User: The target is a Bet v I/Major latex protein domain-containing protein.

Target sequence: MASGSWTLEIESSVEASRLFKAAVLDWHSLAPKIAPEIVVSGAVIEGEGSVGAVRQLNFSPALPFGYVKERLDFVDMDKFECKQTLVEGGHIGSKLETATTHFKFQPAAGGGCVLKVVTTYKLLPGAEDDQGETMKSKETVTGIIKAAEAYLLANPDAYL

Starting minibinder: QDESERERRREELKDALKFAFKFIMNYADDPDDPKRFLIALFRRVGGSSDDFSDALLSVDTEEDFDRAFELLVEALERQ

Backbone model:
């Protein structure tokens, strides 16, 4: 069984706490508001938004996958850090057995933050590790972070 | 509204639409879906005018998107 990982580092002028809440913890609610043409709806479908909660995003019918479900495995609100696992949808069951992402938003001394992202994944038997899919995943995370950042800059009262 | 606030709102819209464009470019099954998606997006934010659809049919890259977005902003400002 093949496994892989990738890393990504993103700088932002927005405070770690706000970006963590908007781009990660509440993304299932924010995404349908700012990108409804891609994410039609989102909700917590198990639990109440704490550790163990499962969040679902439902996508536009134009996409080859209809939804993803992500479990929140670990949250540290003081360090702006979490882990979440893709448990259903997307490439789970076709290319991936599992995928887990660690997010940590490190406050920067001059303001803003630096986000470090580490994703680890296991491939299903017969699937090959595809660097093209890795690049698409990195672009997606970067896009989410930058869209959330722009939303927060335009909405200074949000996610305080 | 001051110019700084207006510029932040413009950047919010641009970054949200760019995220959606890149996502569709990466994952949509039909090679024409990115263009149709952009037309639908720009119609949502720019009103119901079909005049934008012809300008958007040539958008294939992120640089093309930036140009199309500036056209959208100019059109909204003339209304």
């Amino acid at each position: 069984m093949a496994s892989g990982s990738w890393t990504l580092e993103i700088e932002s002028s927005v405070e770690a706490s706000r970006l963590f809440k908007a781009a990660v913890l509440d993304w299932h609610s924010l995404a349908p508001k700012i990108a409804p043409e891609i994410v039609v709806s989102g909700a917590v479908i198990e639990g109440e938004g704490s550790v163990g909660a499962v969040r679902q995003l439902n996508f536009s019918p134009a996409l080859p996958f209809g939804y993803v479900k992500e479990r929140l495995d670990f949250v540290d609100m003081d360090k702006f850090e979490c882990k979440q696992t893709l448990v259903e949808g997307g490439h789970i069951g076709s290319k991936l057995e599992t995928a887990t992402t660690h997010f940590k938003f490190q406050p920067a001394a001059g303001g803003g933050c630096v986000l470090k992202v580490v994703t680890t994944y296991k491939l299903l038997p017969g699937a090959e590790d595809d660097q093209g899919e890795t690049m698409k995943s990195k672009e997606t995370v970067t896009g989410i972070i930058k869209a959330a950042e722009a939303y927060l800059l335009a909405n200074p009262d949000a996610y305080l | 509204q001051d110019e700084s606030e207006r510029e932040r709102r413009r950047e919010e819209l641009k970054d949200a639409l760019k995220f959606a464009f890149k996502f569709i470019m990466n994952y949509a099954d039909d090679p024409d879906d990115p263009k149709r998606f952009l037309i639908a997006l720009f119609r949502r934010v720019g009103g119901s005018s079909d005049d934008f659809s012809d300008a958007l049919l040539s958008v294939d890259t992120e640089e093309d998107f930036d140009r199309a977005f500036e056209l959208l902003v100019e059109a909204l400002e003339r209304q």

All structures and outcomes here are model predictions, so experiments might show different effects on binding.

What does L41F do to the binder?

Advisor: It is expected to hurt. Leu41, in the binder's second helix, rests against target Glu37 in a loop. With phenylalanine there, no reliable bound arrangement emerges, perhaps because a rigid ring fits this spot less well than a branched chain.

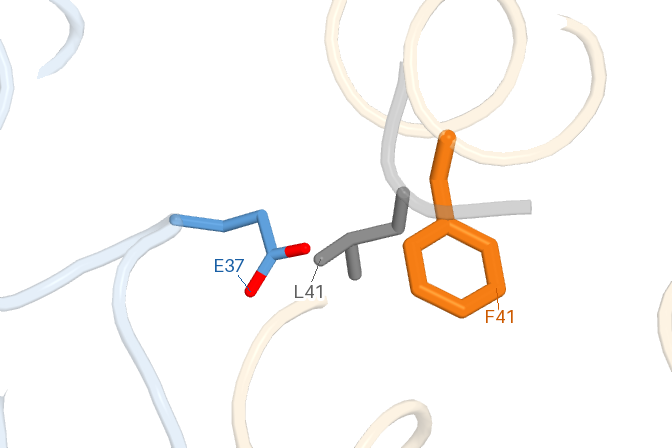
L41F beside target Glu37, with the old side chain in gray, the new one in orange and target residues in blue. Throughout, dashed lines are the polar contacts of just the one model drawn; the text goes by what most predictions agree on, which may be fewer bonds.

User: What about A20W, in the first helix?

Advisor: This candidate is inferior by the score. Binder Ala20 touches target Ile38, and the tryptophan version cannot be placed with confidence. Going from a methyl group to the largest side chain probably crowds that target loop.

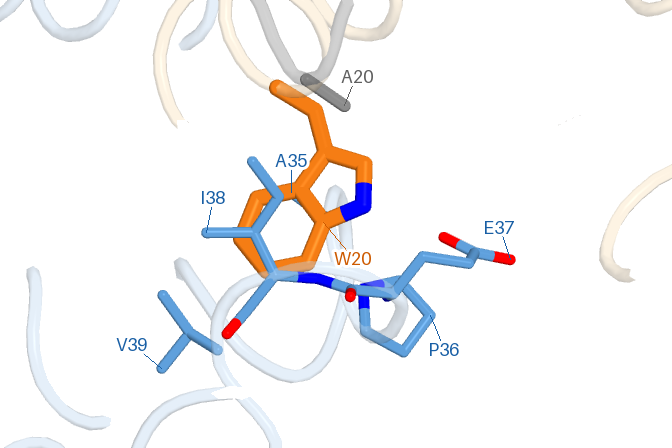
A20W laid onto the earlier design's pose, with target Ala35 through Val39.

User: How does D29E fare?

Advisor: It is expected to make little difference, so the starting design remains the running best. Asp29, in a binder loop, only grazes target Pro64, whereas the longer glutamate settles against it. Meanwhile, binder Arg8 loses its hydrogen bond to the backbone of target Leu153, and binder Glu12 loses its contact with target Ala150 and its hydrogen bond to Asn155. The gain and losses may cancel.

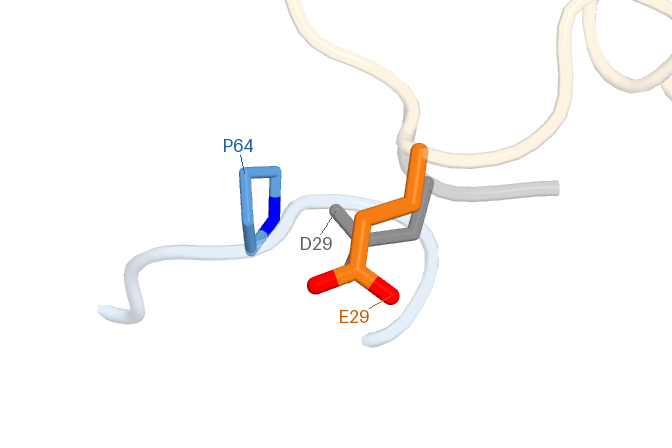
D29E next to target Pro64.

User: And F23Y?

Advisor: That swap is expected to hurt badly. Phe23, in the binder's first helix, nestles among target Ile38, Leu63, Phe65 and Thr140, and the model finds no convincing placement for the tyrosine version. Tyrosine adds only a hydroxyl, but in these largely nonpolar surroundings it may lack both room and a hydrogen-bonding partner.

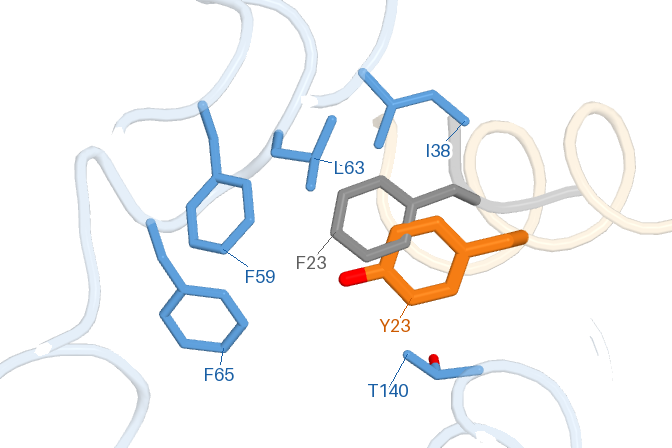
F23Y with target Ile38, Phe59, Leu63, Phe65 and Thr140.

User: What happens with E12D?

Advisor: By the score, it is far inferior. Glu12, also in the binder's first helix, lies along target Ala150, Tyr151 and Ala154 and forms a hydrogen bond with Asn155. Aspartate leaves the docking uncertain. It keeps the charge but is one carbon shorter, which suggests that reach matters here.

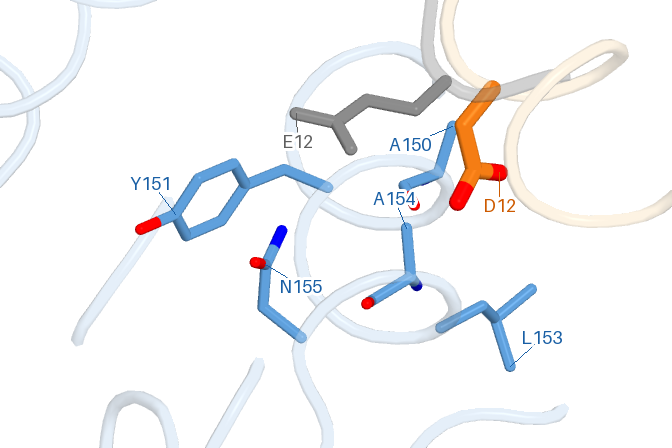
E12D laid onto the earlier design's pose, with target Ala150, Tyr151, Leu153, Ala154 and Asn155.

User: How about N26D?

Advisor: It is expected to hurt a great deal. Asn26, late in the binder's first helix, leans on target Lys136, bonds to it through the binder's backbone, and makes another hydrogen bond to target Glu139. No dependable complex is predicted with aspartate, which cannot donate a hydrogen bond as the amide can and probably repels Glu139.

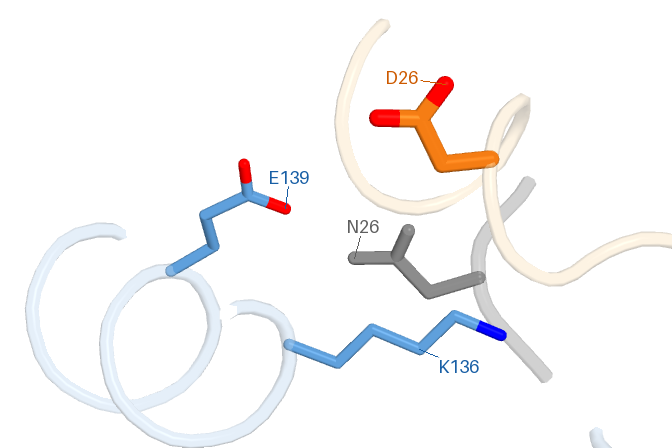
N26D with target Lys136 and Glu139.

User: What does F37Y do?

Advisor: The candidate is markedly inferior by the score. Phe37, in the binder's second helix, sits against target Glu37 and Ile38, and with tyrosine the binder's position becomes doubtful. One possible reading is that this spot has no space for a longer aromatic side chain.

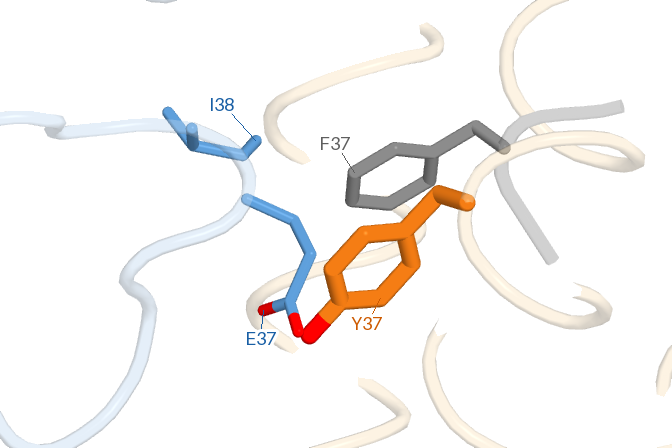
F37Y laid onto the earlier design's pose, with target Glu37 and Ile38.

User: And A28T?

Advisor: Threonine is expected to hurt. Ala28, in the loop after the binder's first helix, just brushes target Ala62, and the variant has no trustworthy bound structure. So faint a contact does not explain the result, though a branched side chain might disturb the turn.

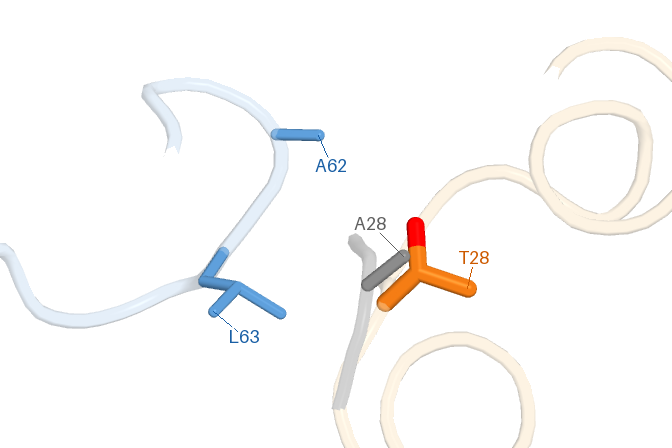
A28T near target Ala62 and Leu63.

User: How does F19L compare?

Advisor: It is inferior by the score. From the binder's first helix, Phe19 reaches target Trp27, Ala35, Gly143 and Ile144, and the leucine version fails to settle into a clear position. Leucine is also hydrophobic, but probably too small to span those residues as the ring does.

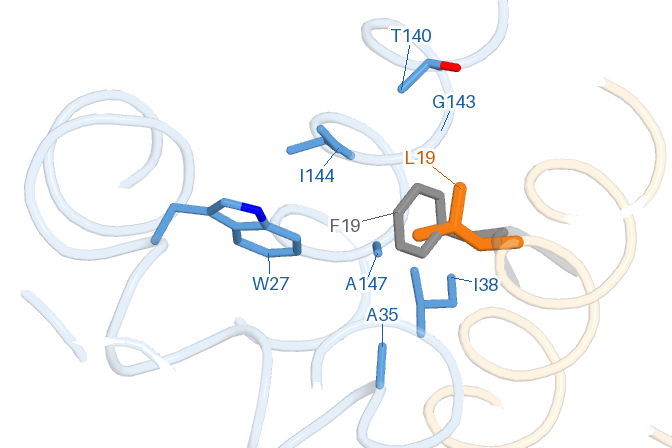
F19L with target Trp27, Ala35, Ile38, Thr140, Gly143, Ile144 and Ala147.

User: What about Y27F?

Advisor: This swap is expected to hurt. Tyr27, at the end of the binder's first helix, lies against target Phe65 and Lys136, and phenylalanine leaves the complex poorly defined. The hydroxyl seems to matter, although the contacts show no hydrogen bond that would explain why.

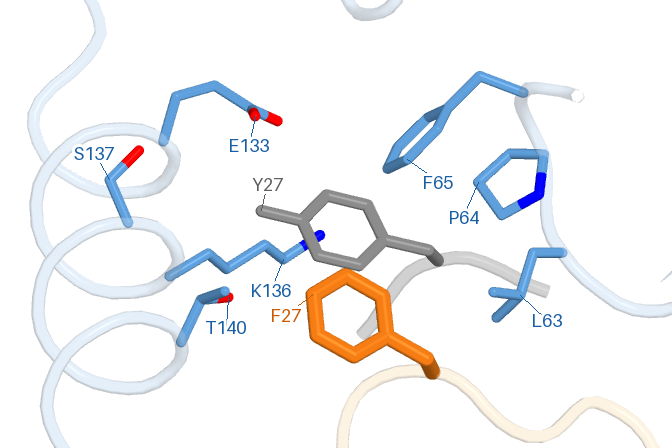
Y27F with nearby target residues, including Phe65, Glu133 and Lys136.

User: And Y27D, at the same position?

Advisor: Aspartate is far inferior to the running best by the score, and again no reliable placement emerges. It removes the ring that meets target Phe65 and Lys136, and any attraction to the lysine apparently fails to compensate. Together, the two swaps suggest that both ring and hydroxyl contribute.

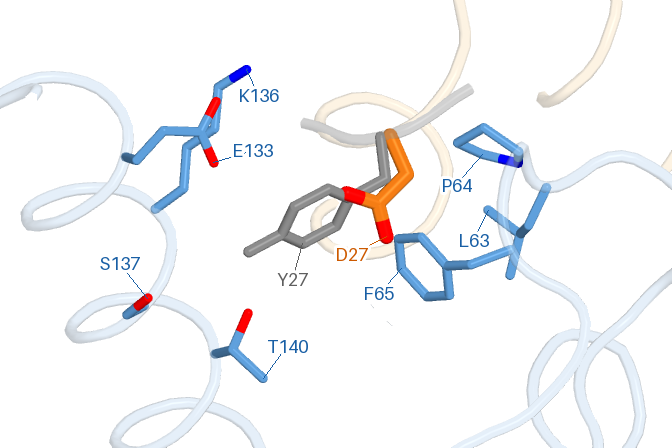
Y27D laid onto the earlier design's pose, with target residues including Phe65, Glu133 and Lys136.

User: What does F37L do?

Advisor: It is expected to help greatly, and this candidate becomes the running best. Where binder Phe37 touches target Glu37 and Ile38, leucine meets target Ala62 instead. Binder Asp33 also gains contact with Ala62, and binder Arg44 gains a hydrogen bond to the backbone of target Ile34. Binder Glu12 gives up its hydrogen bond to target Asn155, and binder Ile24 its contact with target Leu63.

A smaller side chain may let the second helix seat better against the target's loops, which would also fit the poor showing of tyrosine here.

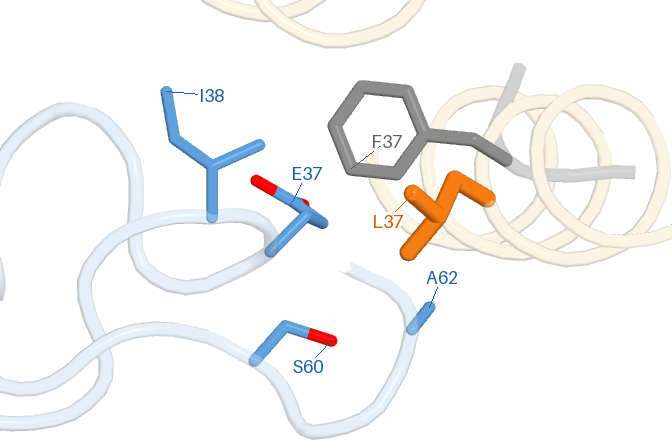
F37L with target Glu37, Ile38, Ser60 and Ala62.

User: With Leu37 carried forward, how does D33Y fare?

Advisor: It is expected to hurt severely. Like Asp33, tyrosine at this spot in the binder's second helix touches target Ala62, and it adds a hydrogen bond to target Ser60. Binder Arg9 and Ile24 gain contacts with target Ala154 and Leu63 respectively, while binder Leu37 shifts from target Ala62 to Glu37. These changes do not account for the drop, and they show that extra contacts need not mean a better design.

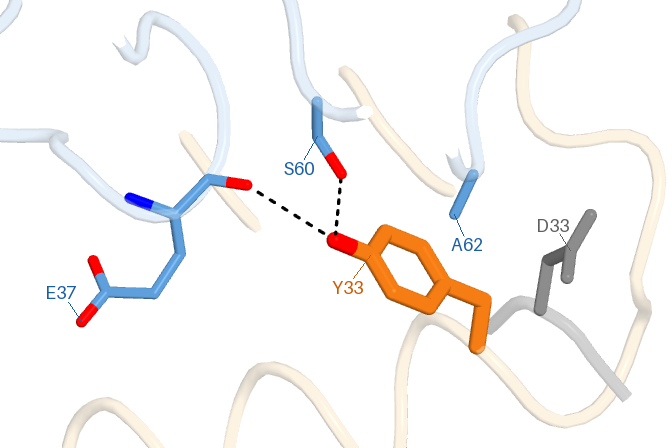
D33Y with target Glu37, Ser60 and Ala62.

User: What about N26Y?

Advisor: The candidate is greatly inferior by the score. Binder Asn26 has hydrogen bonds to target Lys136 and Glu139, whereas the tyrosine version cannot be docked with any certainty. Since aspartate also fares poorly, this position seems to need a compact, neutral side chain that can donate a hydrogen bond.

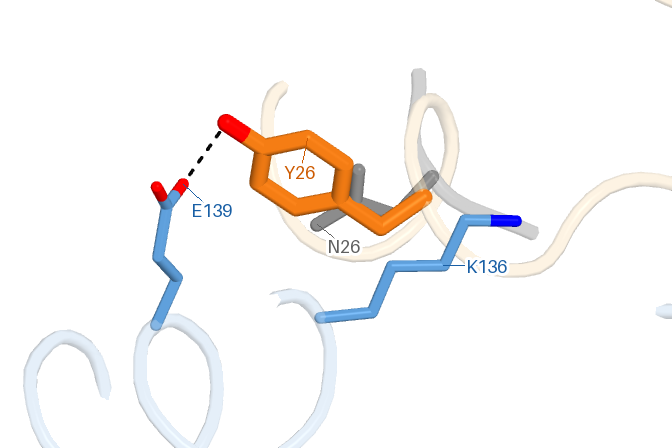
N26Y with target Lys136 and Glu139.

User: And R44K?

Advisor: Lysine is expected to hurt. Arg44, in the binder's second helix, bonds to the backbone of target Ile34, lies against Pro36 and Glu37, and forms a salt bridge with that glutamate. Lysine keeps no lasting contact with the target. Binder Asp33 and Leu37 also leave target Ala62, with the leucine moving to Glu37. Positive charge alone seems insufficient, probably because arginine's broad tip can serve several partners at once.

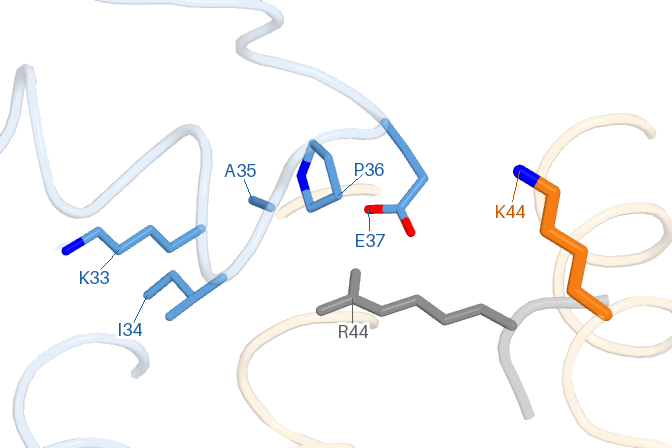
R44K with target Lys33 through Glu37.

User: How does F19L behave now that the binder has Leu37?

Advisor: Here it is far inferior by the score. In the running best, binder Phe19 touches target Ile38 as well as Trp27, Ala35, Gly143 and Ile144, and leucine once more leaves the binding arrangement unresolved. A loss in both backgrounds supports the idea that this site needs the full ring.

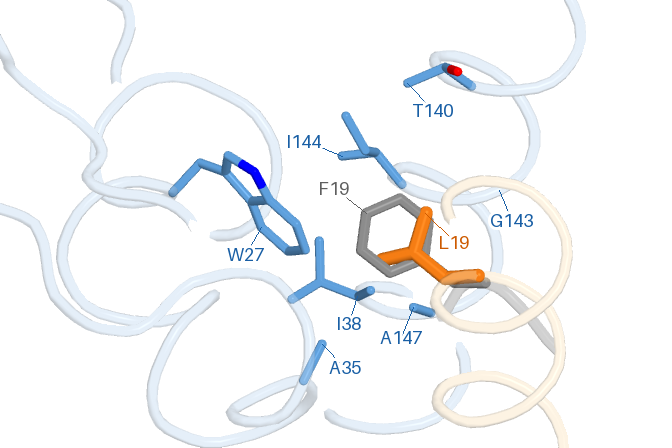
F19L with target Trp27, Ala35, Ile38, Thr140, Gly143, Ile144 and Ala147.

User: What happens with D15Y?

Advisor: It is superior by the score and joins F37L in the running best. Asp15, in the binder's first helix, touches only target Ala150, while tyrosine covers Lys146 too. The ring probably offers a better surface for the alanine and the hydrocarbon part of the lysine.

Elsewhere, binder Ile24 loses contact with target Ile38, and binder Leu37 moves from target Ala62 to Glu37. That shift appears in both better and worse candidates, so it is unlikely to decide the outcome.

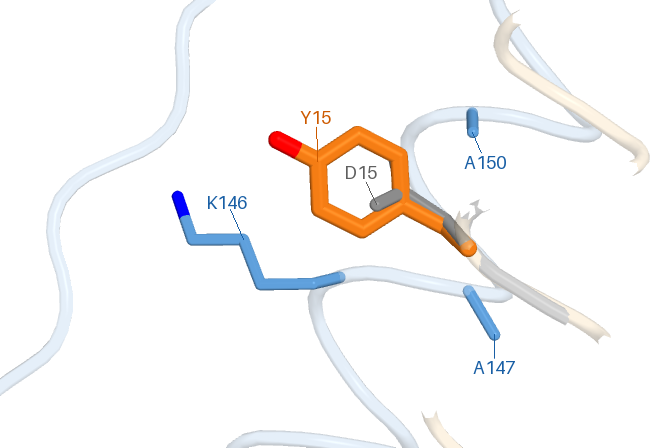
D15Y with target Lys146, Ala147 and Ala150.

User: How about K22S?

Advisor: That swap is expected to hurt. Neither lysine nor serine at this position in the binder's first helix holds a persistent contact with the target, so the contacts offer no explanation. Serine is less favorable in helices, which could play a part.

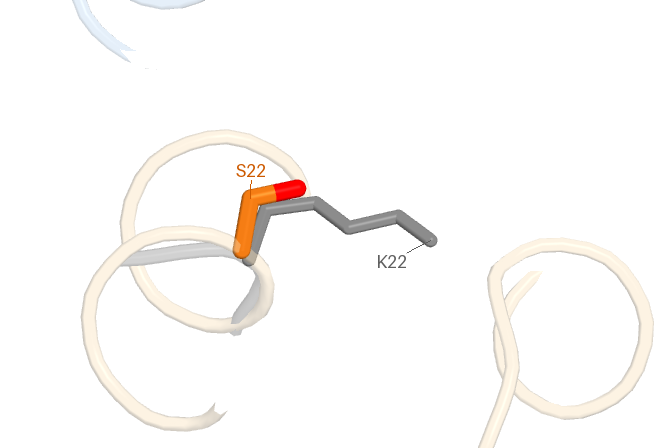
K22S, with no target residue close enough to be drawn.

User: And A16Q?

Advisor: By the score, this candidate is inferior. Both alanine and glutamine touch target Ile34 from the binder's first helix. With glutamine, binder Ile24 regains target Ile38, but binder Phe19 loses it, binder Asp33 leaves target Ala62, and binder Arg44 loses its hydrogen bond to the backbone of target Ile34. The longer side chain may nudge the binder out of its seat.

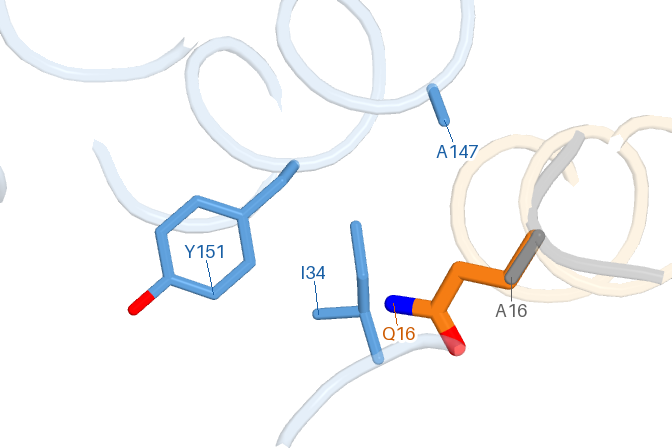
A16Q with target Ile34, Ala147 and Tyr151.

User: Which design is best overall?

Advisor: The one carrying D15Y/F37L. It is far superior to the start by the score, and its interface is predicted with confidence.

Final sequence: QDESERERRREELKYALKFAFKFIMNYADDPDDPKRLLIALFRRVGGSSDDFSDALLSVDTEEDFDRAFELLVEALERQ

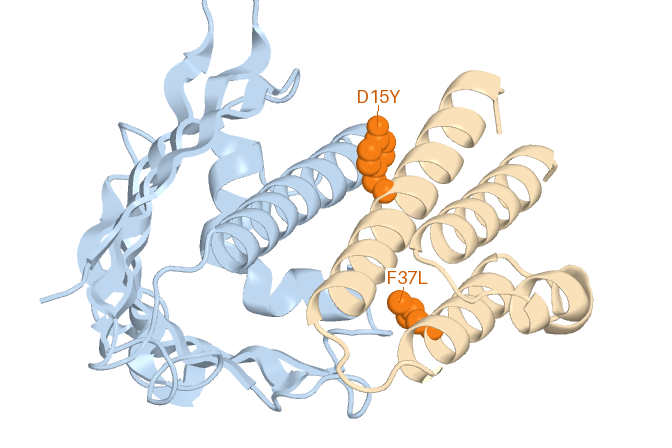
The whole final complex, with the target in pale blue, the binder in pale orange and the side chains that differ from the start as orange spheres.

User: What does this target want from a binder?

Advisor: The predictions favor a hydrophobic center on the binder's first helix, with Phe19 against target Trp27, Ala35, Ile38, Gly143 and Ile144, and Phe23 against target Ile38, Phe59, Leu63, Phe65 and Thr140. Toward one end, they favor the reach of binder Glu12 and the ring of Tyr15 along the target helix around Ala150. Toward the other, they favor the amide of binder Asn26 by target Glu139, and binder Tyr27, hydroxyl included, by target Phe65 and Lys136.

On the second helix, the predictions prefer leucine to an aromatic ring at binder positions 37 and 41, and arginine at 44 to engage target Glu37 and the backbone of Ile34.

They disfavor enlarging the binder's alanines at 16, 20 and 28, shrinking Phe19, adding a hydroxyl to Phe23, or putting charge or bulk at 26. Binder Asp33 and Lys22 also look worth keeping, though the contacts do not say why. Even conservative swaps are often expected to hurt, so this target appears to demand the right length and shape as well as the right chemistry.